Mutating a minibinder against an HTH hxlR-type protein

The starting design is a helical minibinder of 83 residues with no reliable predicted placement on its target, an HTH hxlR-type domain-containing protein from Bacteroidota. All structures and binding outcomes here are computed, and none is measured in an experiment.

Target sequence: MRKTTSTNFSNEEALAAICPMHNVMRVLGGRWKIALLYFIYQGHHRFGLLQKKMPFITTKMLSAQLKELEQDGLIHRKIYAEMPPRVEYSLTEKAQTLLPVLEDLYNWGERYIAVPA

Starting design: SKKAAIRREGRRRGLELVAELENDPEVSSREAIDRFEQALEEFLAEALRDAEPGDDFDAYYTEIDDGALDLSFDRLDAVLARN

A model of the two together, with the target as the first chain:
Amino acid sequence: MRKTTSTNFSNEEALAAICPMHNVMRVLGGRWKIALLYFIYQGHHRFGLLQKKMPFITTKMLSAQLKELEQDGLIHRKIYAEMPPRVEYSLTEKAQTLLPVLEDLYNWGERYIAVPA
Amino acid sequence: SKKAAIRREGRRRGLELVAELENDPEVSSREAIDRFEQALEEFLAEALRDAEPGDDFDAYYTEIDDGALDLSFDRLDAVLARN
């Protein structure tokens, strides 16, 4: 017997409740967030440095993406009290534990997912 | 309140800077980003100088970032896009 009770809104709520991978994709999905995590990890920890590494992102989008990452507990903003003060982003402990998982996914994708010609 | 005053001054400074960038046809995209980031840091330095014991410095930056800069980002991006 085929399941016939699906609706877009009900299915999304059901997946969010029972599928951790759906929630991972909600948090990490999109064009910019995974790249931002890697650039911050690599030492590109200031707004201007990140924008220069990703010159196609608008400043409005960069600001919004950083705020979302902070809201999801993957980065935090730190103020170094020097003159003038330096404002930097860094990975949280939560995000640092995520990096090996992303590396495994990257290696799997590199091995098994062809880039279209 | 002190947070409200910081928010108002940050908005004024952000709009003032973007207006300067809009009127300077020789500023590069790289220079514009650097100047915008520097202006934020200079204003934060001023707010920290006036800080009292118990003041939350991260909250002050949040008022500058979230409230003062929303309108400035659209105009900054327009400056960056012109060349």

Mutations are always in the binder. Each variant is made from, and compared with, the best design so far, called the parent.

1. What do A45M in helix 2 and L76E in helix 4 do? Result: The variant is inferior by the score, so the starting design remains the parent. One nonpolar side chain grows and another becomes acidic, but neither design docks reliably enough for contacts to explain the outcome.

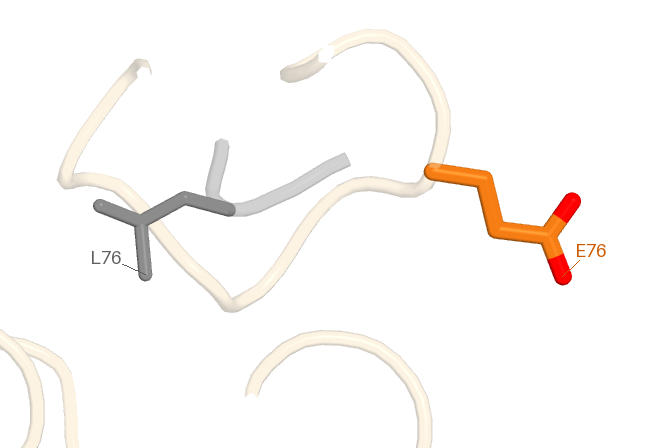
L76E, with the old side chain gray and the new one orange; target residues, blue in other close-ups, are too distant to draw. Throughout, dashed lines are the polar contacts of just the one model drawn; some don't hold up in repeat predictions, and the text doesn't count them.

2. How do E37H in helix 2 and Y61R in helix 3 fare? Result: They come out behind in the prediction. Removing an acid and adding an arginine makes the binder less negative, and its placement stays uncertain.

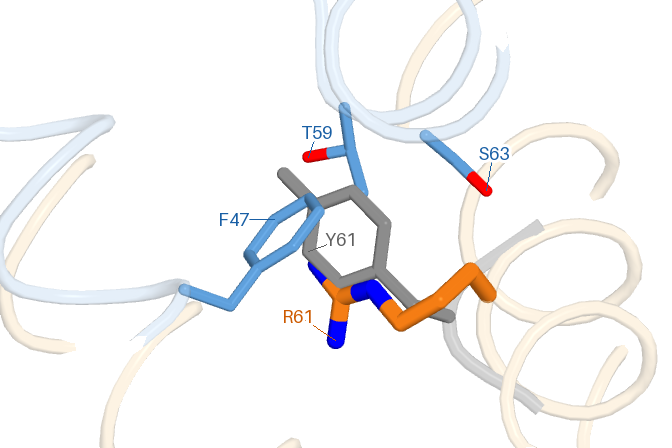
Y61R, old binder overlaid on the new pose, with target F47, T59 and S63.

3. What about E37N with D65E in helix 3? Result: The pair is computed to be unfavorable. Position 37 loses its charge, while 65 keeps its own on a longer side chain. No clear interface emerges.

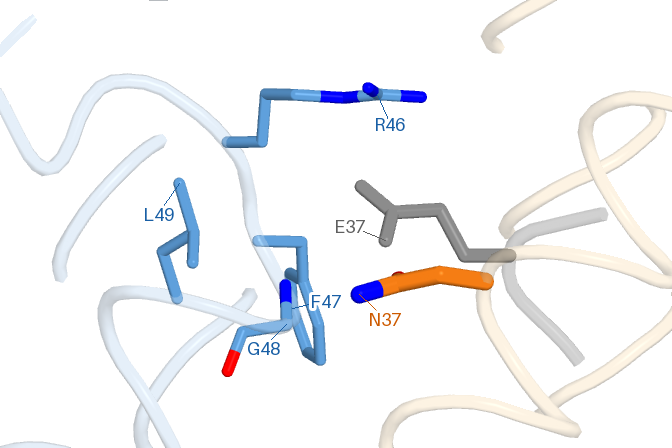
E37N with target R46, F47, G48 and L49.

4. What follows from L44K in helix 2 and D66A in helix 3? Result: Together they are expected to hurt. A hydrophobic side chain turns positive and an acid shrinks to a methyl group, with no dependable contacts to interpret.

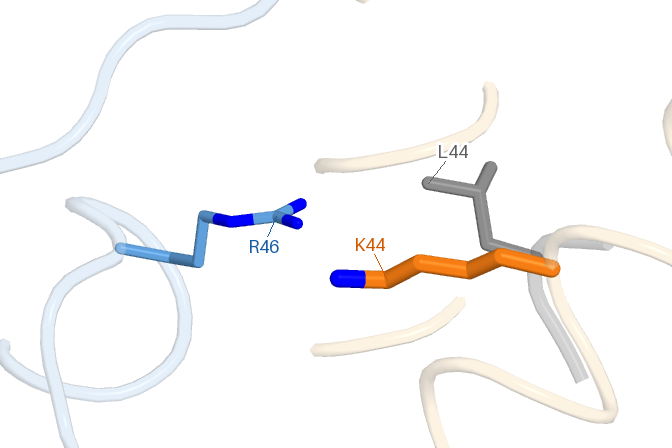
L44K, old binder overlaid on the new pose, with target R46.

5. How do D58P in helix 3 and D77Q in helix 4 compare with the parent? Result: They are inferior by the score. Proline lacks the backbone hydrogen that helices use for bonding, a possible cost, though this pair cannot isolate it.

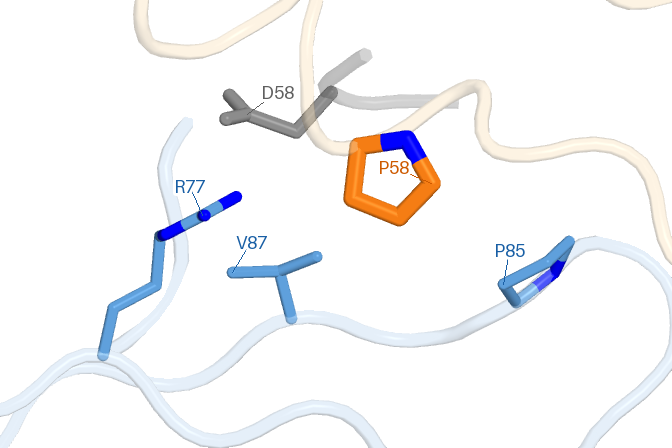
D58P, old binder overlaid on the new pose, with target R77, P85 and V87.

6. What happens with Y61I and D77N? Result: The variant comes out behind in the prediction. An aromatic ring gives way to a branched side chain and an acid to its amide, leaving the docking unresolved.

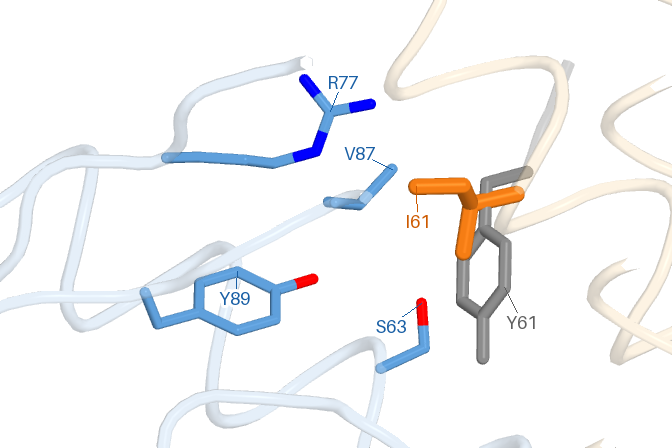
Y61I, old binder overlaid on the new pose, with target S63, R77, V87 and Y89.

7. What is the effect of D74Y and D77S, both in helix 4? Result: It is computed to be unfavorable. Replacing these acids with hydroxyl-bearing side chains gives the binder no definite place on the target.

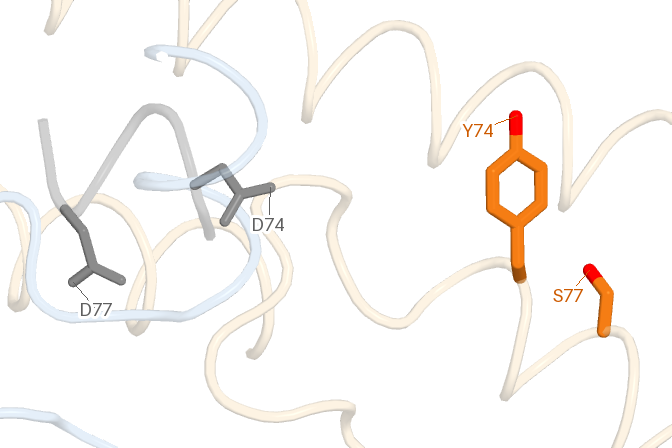
D77S and D74Y, old binder overlaid on the new pose, with no target residue in range.

8. Where do E41Y in helix 2 and D58R leave the design? Result: It comes out behind in the prediction. One acid becomes aromatic and another positive, but the pose is too uncertain to suggest a cause.

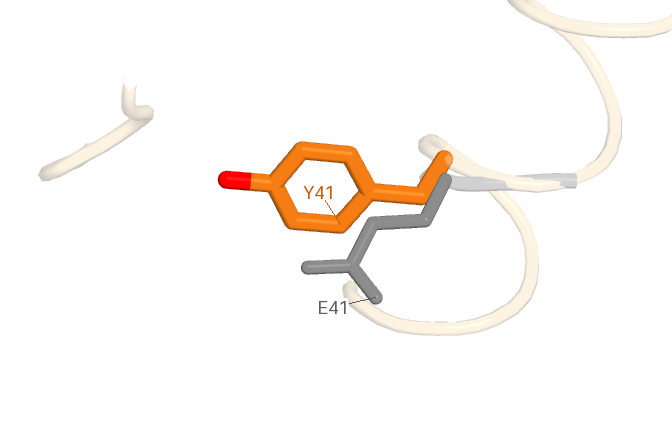
E41Y, old binder overlaid on the new pose, with no target residue near enough to draw.

9. What do D34P and E37F do in helix 2? Result: They are expected to hurt. Proline may distort the helix, although that is an inference from general chemistry, with no trustworthy interface to support it.

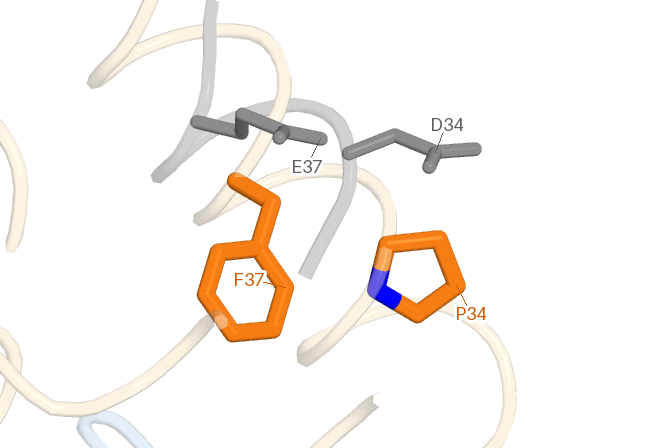
E37F and D34P, old binder overlaid on the new pose, with no target residue nearby.

10. How does E41Y fare alongside Y61F? Result: The pair is inferior by the score. Position 41 gains a ring and 61 loses only its hydroxyl, and the binder still finds no settled position.

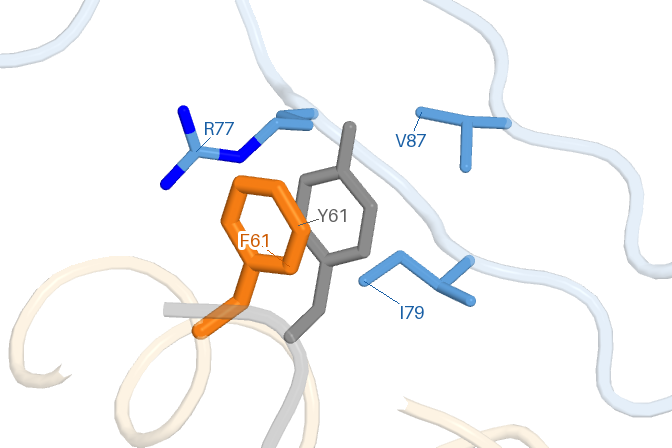
Y61F with target R77, I79 and V87.

11. What about D34T with E41N? Result: The combination is computed to be unfavorable. Both helix 2 acids become neutral and polar, again without reliable contacts to explain the outcome. The parent is still the starting design.

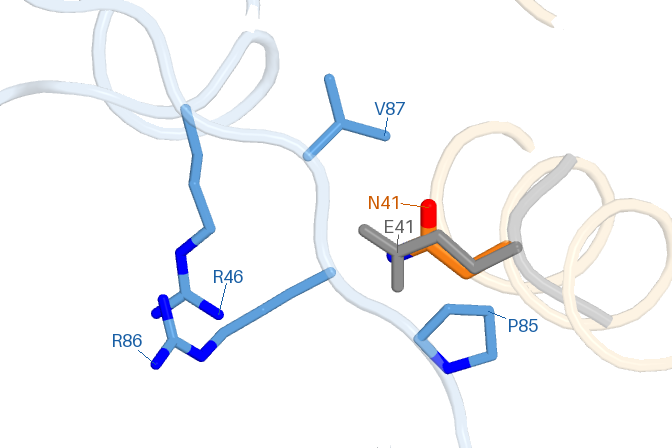
E41N with target R46, P85, R86 and V87.

12. What comes of D58M and L76V? Result: They come out behind in the prediction. A flexible nonpolar chain replaces an acid and valine shortens position 76, but how the binder sits remains unclear.

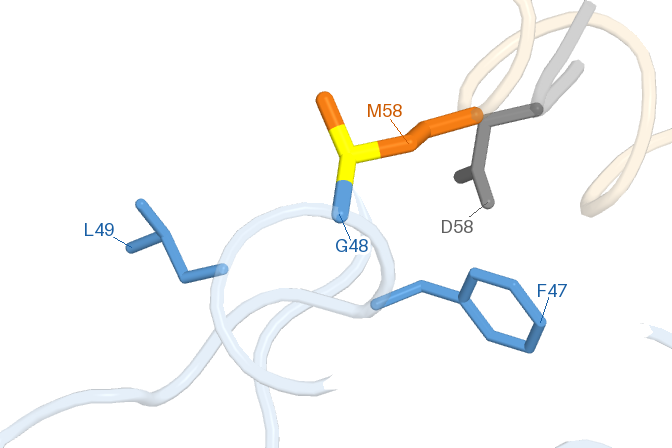
D58M, old binder overlaid on the new pose, with target F47, G48 and L49.

13. What do F57L and D65L do in helix 3? Result: The variant is far superior by the score and becomes the parent. The binder now has a confident placement, in which L65 rests against target F47 and L57 only grazes target I79. Leucine plausibly suits the aromatic F47 better than aspartate, whose charge is costly to bury. That reading also fits variant 3, which keeps an acid at 65. Still, the two mutations arrive together, so neither can take sole credit.

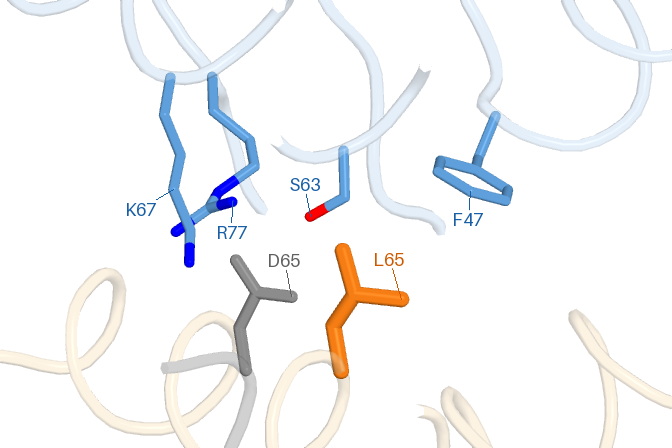
D65L with target F47, S63, K67 and R77.

14. How does E41Y fare with F73H in helix 4? Result: The pair is computed to be favorable, and both are carried forward. Binder E41 forms a salt bridge with target R46, whereas Y41 lies against target P84, P85, R86 and V87 and hydrogen bonds to the V87 backbone. H73 touches target K60, as F73 does in the parent. Elsewhere, binder D58 is no longer close to the like-charged target E70, and target R77 loses its salt bridge to D58 and its packing with binder Y61. Tyrosine's broad ring and hydroxyl may outweigh the lost interactions. However, E41Y also appears in the unfavorable variants 8 and 10, so any benefit seems to depend on the accompanying mutation or an already docked parent.

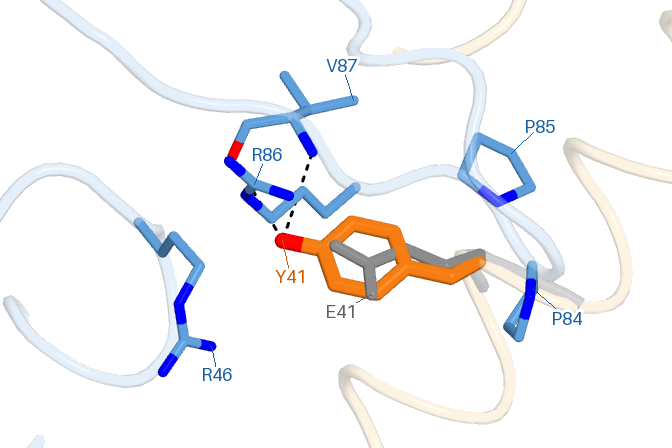
E41Y with target R46, P84, P85, R86 and V87.

15. What happens with L65W and D77Y? Result: The variant comes out far behind in the prediction and is dropped. In the parent, L65 nestles against target F47 and S63, while binder D77 touches target T58 and T59 and hydrogen bonds to the backbone and side chain of T59. With the large aromatics, the binder no longer docks reliably. Tryptophan may be too bulky, and tyrosine may be unable to reproduce aspartate's short-range bonding; either or both could be responsible.

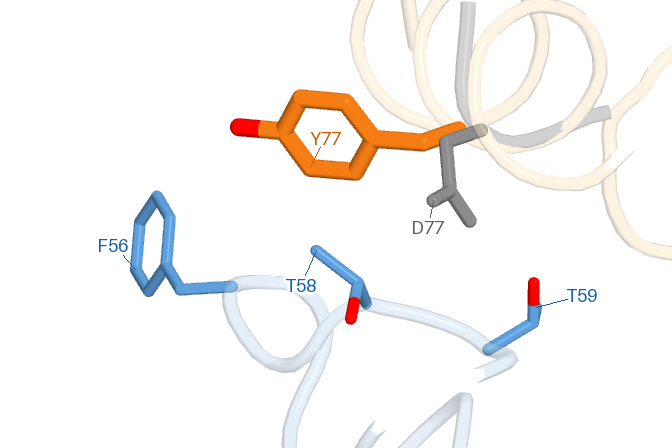
D77Y, variant overlaid on the parent's pose, with target F56, T58 and T59.

16. What is the effect of R30D and A47V in helix 2? Result: They are expected to help, and the variant becomes the parent. Binder R30 holds a positive charge close to target K52. D30 keeps the contact without that repulsion, a plausible source of the gain, although it forms no salt bridge. Binder position 47 has no lasting target contact before or after, but could act indirectly. Binder F36 now meets target F47, and binder L48 meets target A81. Meanwhile, binder Y41 and E42 lose contact with target P84, and D58 is again near target E70.

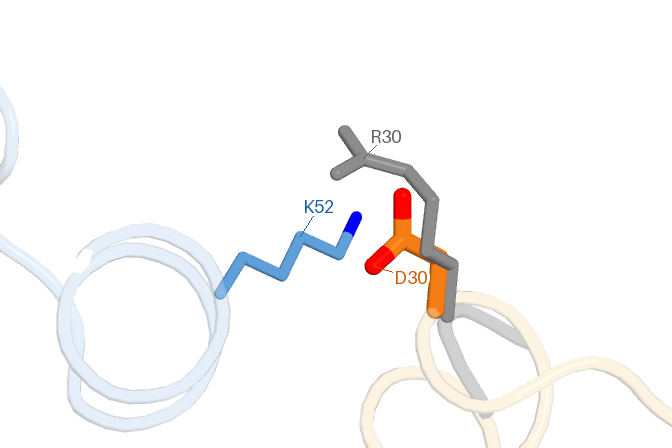
R30D with target K52.

17. How do D58N and L76Q compare with the parent? Result: They are inferior by the score and are not kept. N58 avoids the repulsion from target E70 and retains a backbone hydrogen bond to target R77, but an ordinary hydrogen bond replaces the salt bridge to that arginine. Q76 gives up leucine's packing against target T59. Binder I33 gains contact with target G48 and binder L80 with T59, yet F36 and L65 both leave target F47, and binder D77 loses a hydrogen bond to T59. These losses appear to outweigh the gains, with each mutation's share unknown.

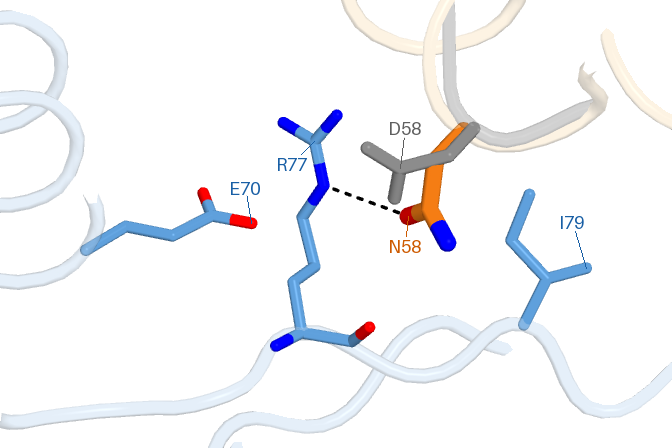
D58N with target E70, R77 and I79.

The best design overall is variant 16, carrying R30D, E41Y, A47V, F57L, D65L and F73H. It comes out far ahead of the start in the prediction and has a confidently modelled interface.

Final design: SKKAAIRREGRRRGLELVAELENDPEVSSDEAIDRFEQALYEFLAEVLRDAEPGDDLDAYYTEILDGALDLSHDRLDAVLARN

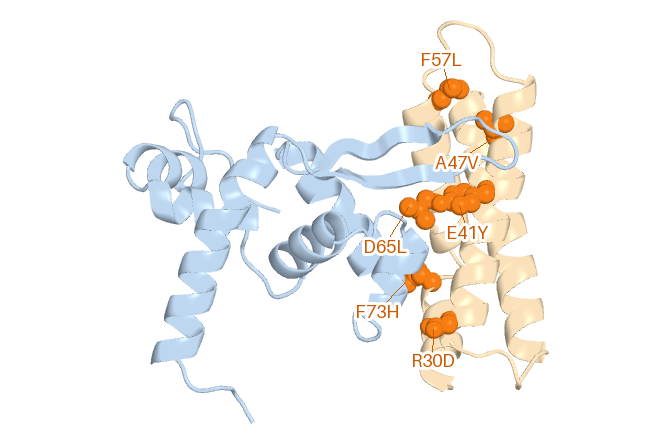
The final complex, with the target pale blue, the binder pale orange and side chains that differ from the start as orange spheres.

What does this target want from a binder? The predictions favor nonpolar packing on target F47, supplied by binder F36 and the medium-sized L65, and on target P85, supplied by binder L44, A45 and L48. In the docked design they favor tyrosine at 41, covering target P85 to V87 and bonding to the backbone. Binder Y61 lies against target R77 and V87, and binder L69 and L76 against target T59.

Around this packing, the favored design sets acids against the target's positive residues: binder D30 and D34 at K52, E37 at R46, D58 at R77 and D66 at K67. A short hydrogen-bond acceptor, binder D77, engages target T59. Because every mutation is tested in a pair, the cautions are inferences: the predictions lean against an acid or a very large ring at binder position 65, a bulky aromatic at 77, a positive charge facing target K52, and giving up the acid at 58 along with the leucine at 76.